Shaping a helical minibinder against a CdiI immunity protein

A tryptophan stands out from a short helix on the target, beside loops that mix rings with charged side chains. The target is a CdiI immunity protein domain-containing protein from Kitasatospora, and the binder is a 65-residue miniprotein that meets it with two helices. All structures and outcomes here come from computation, not from measurement.

Target sequence: MGWTAWDIPGWHDDPRLREFYKNAFHPELIDDIGVYRAEARAEDDHAARLRVSLDYLLERRPASVKEWWSLTRYSFRSEDELYAYLQELHDHFYGGRAEAPIAP

Starting binder: GLSLPELAALIPIYKAIIMYLIARLDALEDNGGDPEEYERVEAEYFAAMRIYRRLKRQYRALAAQ

Folding the sequences together gives this model.
Amino acid sequence: MGWTAWDIPGWHDDPRLREFYKNAFHPELIDDIGVYRAEARAEDDHAARLRVSLDYLLERRPASVKEWWSLTRYSFRSEDELYAYLQELHDHFYGGRAEAPIAP
Amino acid sequence: GLSLPELAALIPIYKAIIMYLIARLDALEDNGGDPEEYERVEAEYFAAMRIYRRLKRQYRALAAQ
């Protein structure tokens, strides 16, 4: 009854968006999340959806730590830690942060 | 406390443990496995993840000196 990834804008329509959320934050790959910056900044519909989806997550803060773990298999200590990480990622993809955030 | 070389050696070991536990959890979900086994493996995942996160924090703190 809580949040699921299906609530993410574009989830149903964009398989690359689904793969991003399932894979980029997984413990196997999260240390390399910076490789997605070019994809996030591309001038195509997928990049636009990725930005909208990350904006949604940051604005609404809809996922609990457990729900995020169910999606990504990465366990954060708190919602504040999760959303701080997502904000740093947004800053790296779209703002002035030169380096990808380090996963806590 | 642990040194930078000791932390650097332990971090990939715990990452490998976490990866193994995730694979077990995924298999239990995909195959409709025993809920009690799922709970036990899940607890092992969270315990290993706590250690892994602590090692990474210690590493970053020492590396920043």
């Amino acid at each position: 009854m809580g949040w699921t990834a299906w609530d993410i804008p574009g989830w149903h329509d964009d398989p690359r968006l689904r793969e991003f959320y399932k894979n980029a934050f997984h413990p196997e790959l999260i240390d390399d999340i910076g490789v997605y910056r070019a994809e996030a900044r591309a001038e195509d519909d997928h990049a636009a959806r990725l930005r909208v989806s990350l904006d949604y997550l940051l604005e609404r803060r809809p996922a609990s730590v457990k729900e995020w773990w169910s999606l990504t298999r990465y366990s954060f200590r708190s919602e504040d830690e999760l959303y701080a990480y997502l904000q740093e990622l947004h800053d790296h993809f779209y703002g002035g942060r030169a380096e990808a955030p380090i996963a806590p | 406390g642990l040194s930078l070389p000791e932390l650097a050696a332990l971090i990939p070991i715990y990452k490998a443990i976490i990866m193994y536990l995730i694979a077990r959890l995924d298999a239990l979900e995909d195959n409709g496995g025993d809920p009690e086994e799922y709970e036990r493996v899940e607890a092992e995942y969270f315990a290993a993840m706590r250690i892994y996160r602590r090692l990474k924090r210690q590493y970053r703190a020492l590396a920043a000196q």

That tryptophan is the target's W69. Nearby, one target loop carries H26, P27, E28 and D31, another runs from R73 to R77, and the tail ends in I102, A103 and P104. Every change is made in the binder, on the best design so far.

Trial 1. What does K15→V/L25→I do to the first helix? K15 lies against the target's E28, hydrogen bonds to its backbone and forms a salt bridge with D31, while L25 rests on W69. Result: computed binding goes down, and the starting design stays. I25 still meets W69 and V15 still meets E28, but valine cannot make the lysine's polar bonds. That is a plausible cause, though this trial cannot separate the two changes.

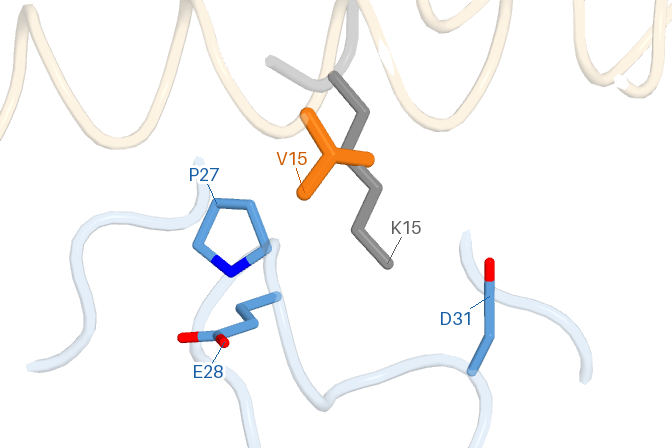
K15→V beside target P27, E28 and D31, with the old side chain gray, the new one orange and target residues blue. These views use one predicted model apiece and draw its polar contacts as dashes; the text follows the consensus of the predictions, so the two can differ.

Trial 2. How does R53→E/R57→W fare on the second helix? Both arginines sit near the like charge of the target's R77, and R53 also lies against R77 and P104 and hydrogen bonds to the S75 backbone. Result: the pair comes out behind in the prediction. E53 pairs with R77 but gives up the backbone bond and approaches the negative E81, while W57 finds no lasting partner. One charge conflict may simply have replaced another.

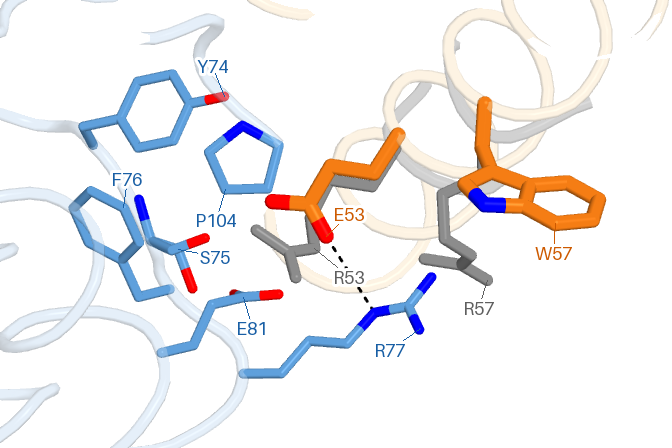
R53→E/R57→W with target Y74 to R77, E81 and P104.

Trial 3. What follows from reversing a charge with E42→K? E42, on the second helix, touches the target's W69 and forms a salt bridge with K66. Result: the modelled interface improves, and this becomes the best design so far. K42 stays on W69 and loses the salt bridge. Lysine's long chain and positive tip can suit an aromatic ring, but the contacts alone do not explain the gain.

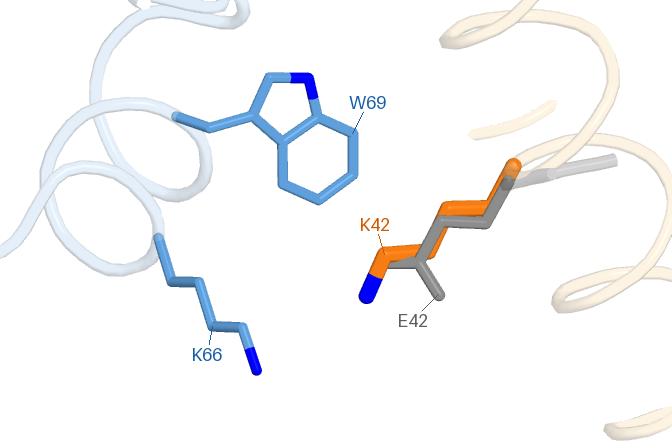
E42→K near target K66 and W69.

Trial 4. Does the length of an acid matter in E29→D? E29, on the first helix, forms a salt bridge with the target's R73. Result: the prediction is about level, and E29 stays. The shorter aspartate still reaches R73, so either length seems to serve.

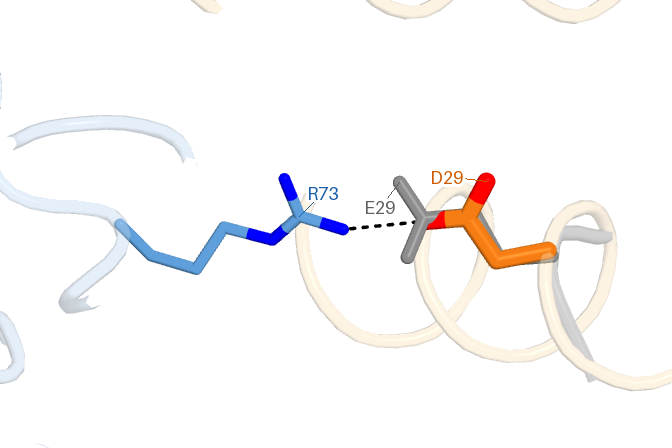
E29→D facing target R73.

Trial 5. What about K15→R/R53→Y? K15 lies along the target's E28 and bonds to its backbone. R53 meets S75, R77 and P104, and now also forms a salt bridge with E81. Result: the modelled interface deteriorates sharply. R15 pairs with D31 but leaves E28. Y53 hydrogen bonds to R77 and E81, yet lacks the salt bridge and the S75 backbone bond. Losses at either position could contribute.

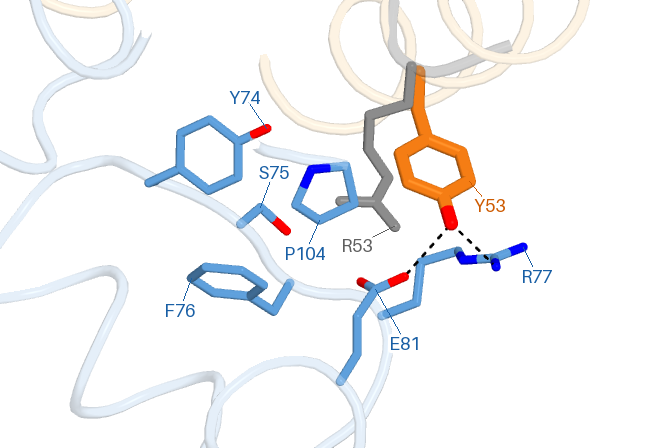
R53→Y with target Y74 to R77, E81 and P104.

Trial 6. What happens with I22→G? I22, midway along the first helix, nestles against the target's H26, P27 and R73. Result: computed binding falls steeply. Glycine only grazes R73, and the binder's M19 loses H26 while its Y45 loses S75. Removing the side chain probably leaves a hollow that unsettles neighboring contacts, and glycine also tends to weaken helices.

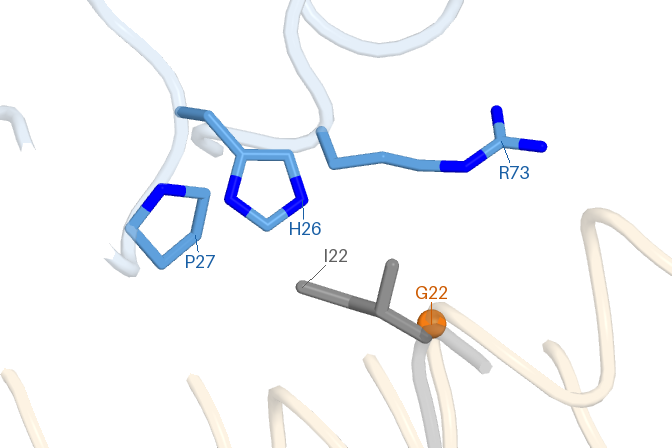
I22→G beside target H26, P27 and R73.

Trial 7. And K15→R by itself? The lysine being replaced touches the target's E28 and bonds to its backbone. Result: the change is expected to hurt. Arginine forms a salt bridge with D31 but abandons E28, and the binder's K56 loses its bond to the P104 backbone. Positive charge alone appears insufficient here. The drop is smaller than in trial 5, suggesting that R53→Y added its own cost.

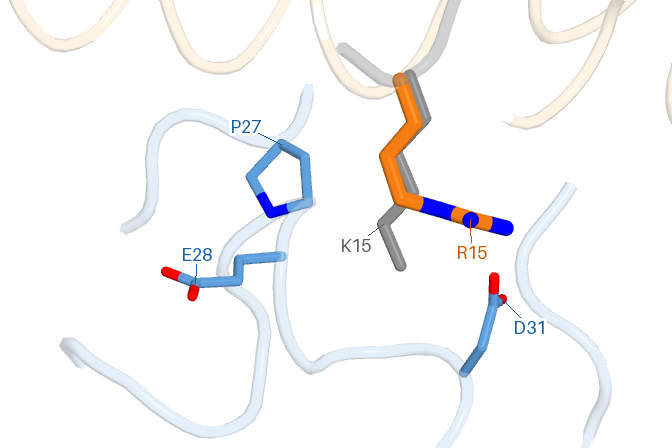
K15→R near target P27, E28 and D31.

Trial 8. Where does I22→A/F46→M lead? I22 contacts the target's H26, P27 and R73, while F46, on the second helix, covers W69 and S75. Result: the pair is computed to be strongly unfavorable. A22 keeps only R73, and M46 only W69. Alanine suits helices well, so lost packing is a likelier explanation than helix weakening, although either position may be responsible.

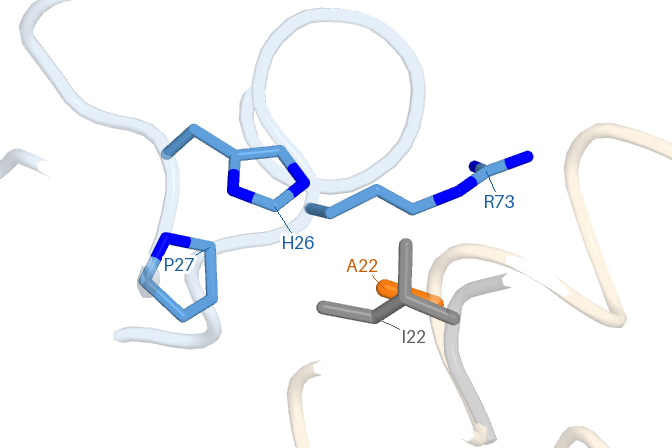
I22→A beside target H26, P27 and R73.

Trial 9. What do two leucines bring in I18→L/M19→L? On the first helix, I18 touches the target's P27, and M19 touches H26 and E28. Result: computed binding goes up, and both leucines join K42 in the best design so far. L18 has no lasting target contact, but L19 takes over P27 while keeping E28, and the binder's M49 now reaches S75. The helix may sit more comfortably against this loop, though neither change can claim the credit alone.

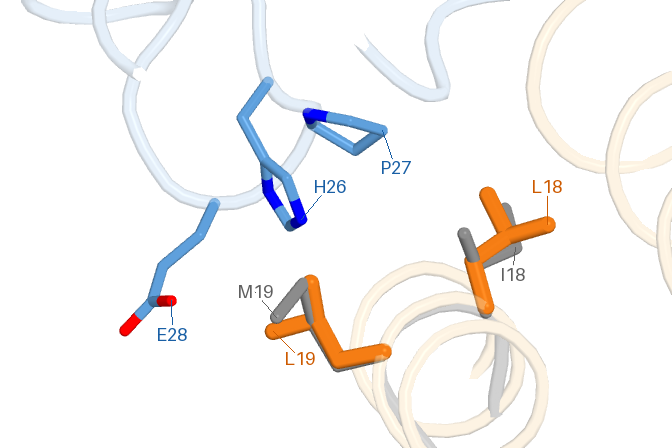
I18→L/M19→L along target H26, P27 and E28.

Trial 10. How does the site respond to I22→M/K56→F? I22 fits against the target's H26, P27 and R73. K56, on the second helix, hydrogen bonds to Y74 and to the backbone of A103 and P104. Result: the design comes out far behind in the prediction. No reliable binding arrangement emerges, so new contacts cannot be read. Phenylalanine cannot donate the lysine's hydrogen bonds, and flexible methionine may fit less well than branched isoleucine.

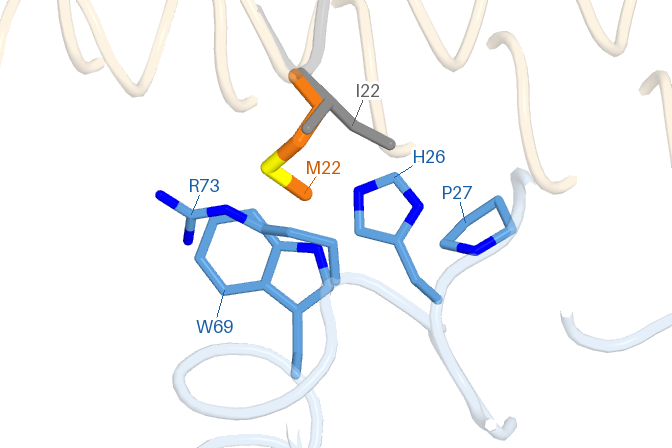
I22→M, overlaid on the earlier design's pose, with target H26, P27, W69 and R73.

Trial 11. What comes of I22→Y/R60→N? I22 occupies its place by the target's H26, P27 and R73, and R60, late in the second helix, leans on I102. Result: computed binding drops heavily. The binder's placement is again uncertain. Tyrosine may be too bulky for the space, or asparagine too short to reach the target's tail.

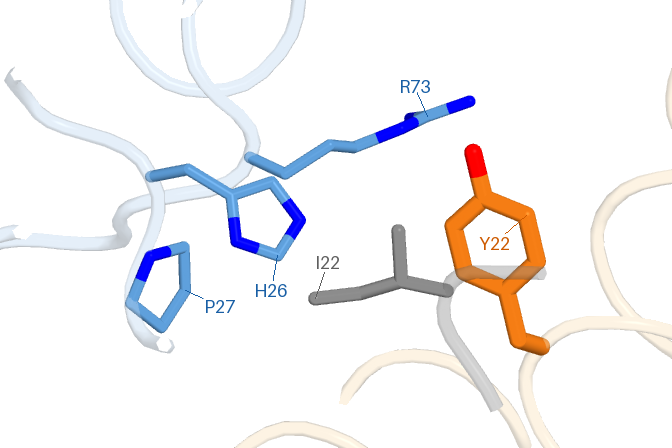
I22→Y near target H26, P27 and R73.

Trial 12. What is the effect of Y45→I/M49→D, in the middle of the second helix? Y45 lies against the target's W69 and S75, hydrogen bonding to W69 and to the backbone of R73 and S75. M49 rests on Y74 and S75. Result: the modelled interface deteriorates. I45 merely brushes W69, and D49 scarcely reaches S75. Both are shorter, and isoleucine has no hydroxyl, so the pair probably sacrifices close packing and hydrogen bonding together.

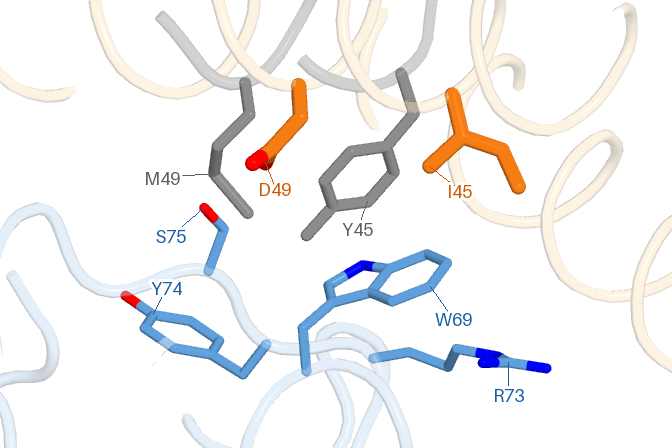
Y45→I/M49→D with target W69, R73, Y74 and S75.

Trial 13. How about F46→Q/K56→H? F46 covers the target's W69 and S75, and K56 bonds to Y74 and the tail backbone. Result: this pair is expected to hurt badly. Q46 holds no lasting contact, and H56 only skims D31. Glutamine likely makes a poor substitute for a ring beside tryptophan, and histidine lacks lysine's reach, but their shares of the loss are unknown.

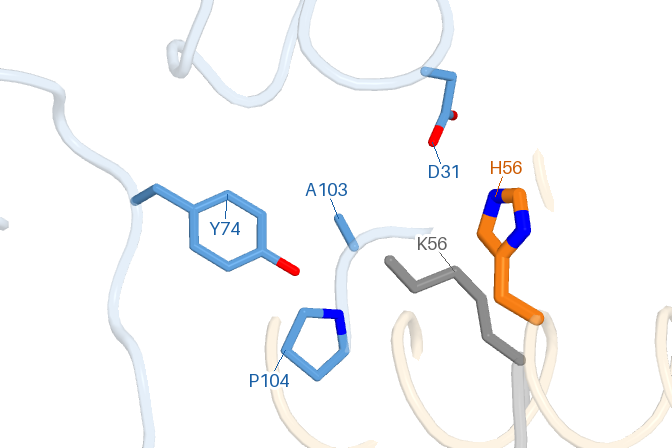
K56→H with target D31, Y74, A103 and P104.

Trial 14. What if R57→D turns like charges into opposite ones? R57's only interaction is its closeness to the target's positive R77. Result: computed binding is essentially unchanged, and R57 stays. D57 does form a salt bridge with R77, and the binder's R60 gains a bond to the A103 backbone. A charge pair at the edge of an interface may be worth little because water competes for both partners.

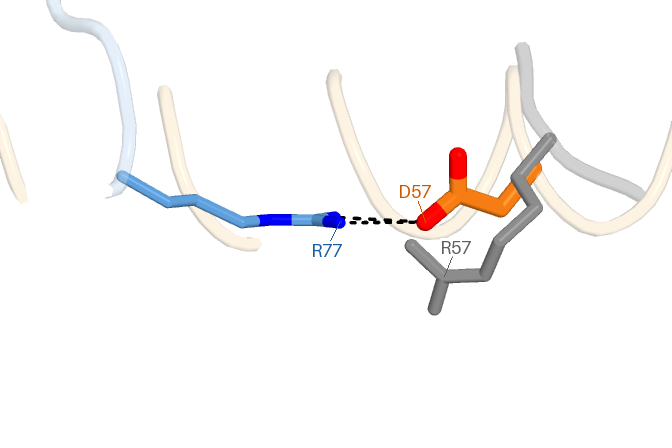
R57→D facing target R77.

Trial 15. What does L25→I do alone? L25 rests on the target's W69. Result: the modelled interface holds about steady, and L25 is kept. Isoleucine touches W69 too, so either branched hydrocarbon seems adequate. This points to K15→V as the likelier cause of the drop in trial 1, although the rest of the binder has since changed.

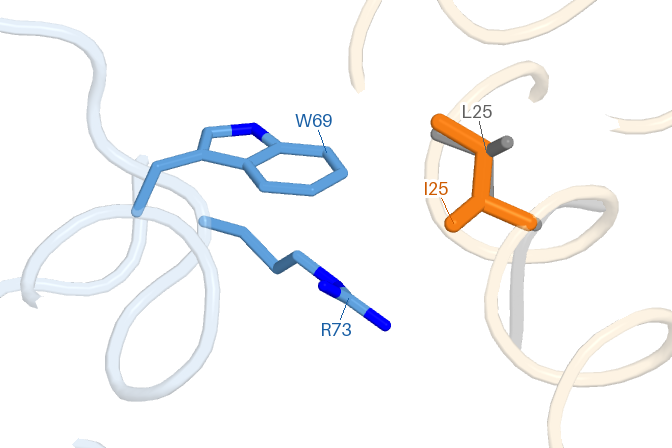
L25→I beside target W69 and R73.

Trial 16. How do two aspartates fare in I22→D/R53→D? I22 sits against the target's H26, P27 and R73, while R53 engages S75, R77, E81 and P104. Result: the changes are computed to be highly unfavorable. The prediction settles on no dependable complex. Although both acids could face target arginines, each presumably gives up packing, and D53 could also repel E81.

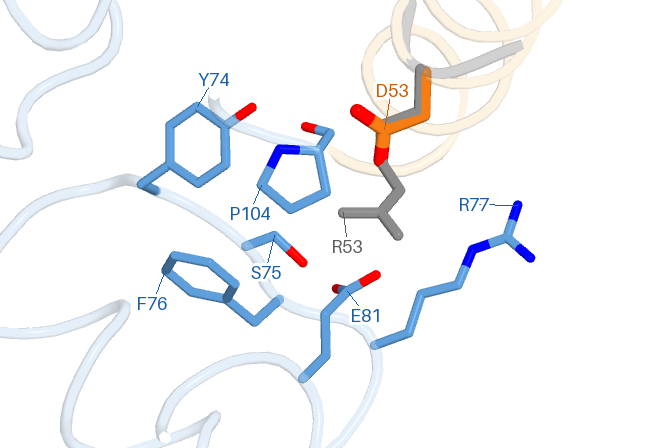
R53→D, overlaid on the earlier design's pose, with target Y74 to R77, E81 and P104.

Trial 17. And L25→R/R53→V? L25 touches the target's W69, and R53 links the S75 backbone with E81 while lying against R77 and P104. Result: computed binding goes down a long way. There is no trustworthy arrangement to inspect. R25 would bring positive charge near the target's R73, and valine has neither arginine's length nor its hydrogen bond donors, so either could be at fault.

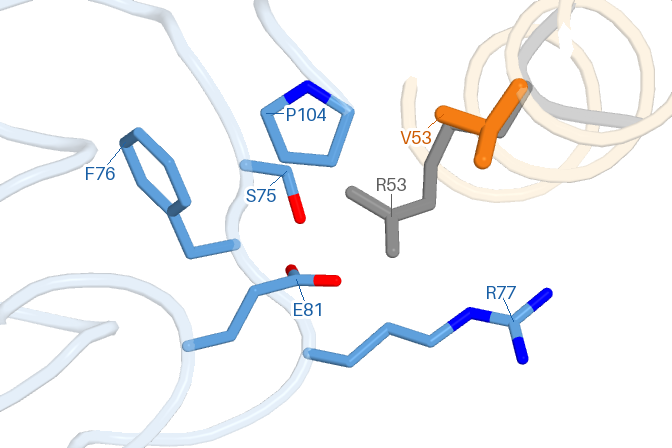
R53→V, overlaid on the earlier design's pose, with target S75 to R77, E81 and P104.

Trial 18. What results from K15→V/M49→Y? K15 now touches the target's E28 and pairs with D31, and M49 rests on Y74 and S75. Result: the modelled interface deteriorates greatly. V15 keeps only E28. Y49 adds P27 and a bond to the S75 backbone, but the binder shifts, and its L19 and I22 both lose P27. The larger ring may displace these neighbors, on top of any cost from losing the lysine.

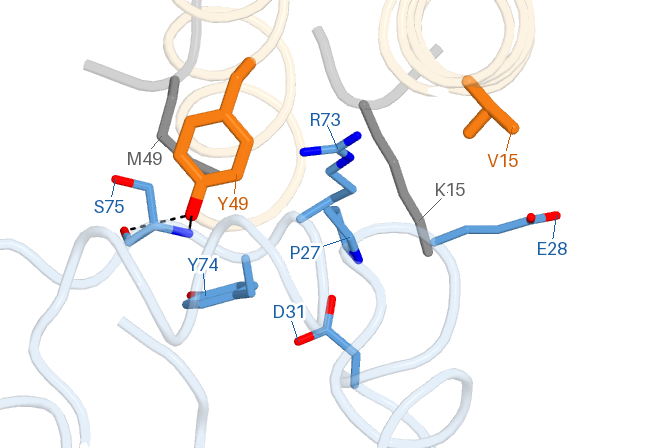
K15→V/M49→Y with target P27, E28, D31 and R73 to S75.

Trial 19. What does a neutral side chain do in R57→Q? R57 sits near the like charge of the target's R77. Result: the variant comes out roughly even in the prediction, and R57 remains. Q57 makes no lasting target contact, while the binder's R60 again bonds to the A103 backbone. With positive, negative and neutral residues performing alike, this position seems to contribute little.

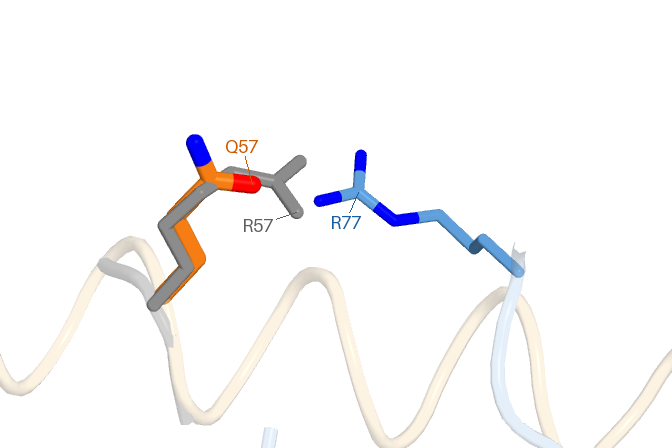
R57→Q near target R77.

The best design overall is that of trial 9, carrying I18→L/M19→L/E42→K. It comes out ahead of the start in the prediction, and its interface is modelled with confidence.

Final binder: GLSLPELAALIPIYKAILLYLIARLDALEDNGGDPEEYERVKAEYFAAMRIYRRLKRQYRALAAQ

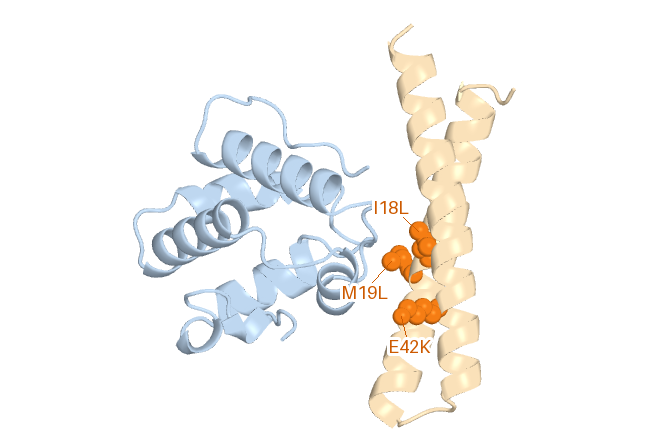
The final complex, with the target pale blue, the binder pale orange and side chains that differ from the start as orange spheres.

So what does this target want? The predictions favor a well-fitted hydrophobic center. Binder position 22 does best with isoleucine against the target's H26, P27 and R73: every replacement is part of a large computed loss, though only glycine is tested alone. Leucines at 18 and 19 are favored as a pair. Around the target's W69, the predictions favor leucine or isoleucine at 25, lysine over glutamate at 42 and, on the evidence of paired changes, Y45 and F46, with M49 covering the target's Y74 and S75.

Around that center, they favor side chains that reach particular polar partners: binder K15 for E28 and D31, R53 for the S75 backbone and E81, and K56 for Y74 and the tail, the last two judged only from paired changes. Either acid serves at 29 opposite the target's R73, and 57 is tolerant. The predictions argue against hollowing out the center, crowding it with larger rings, or trading away packing and backbone hydrogen bonds for a new salt bridge.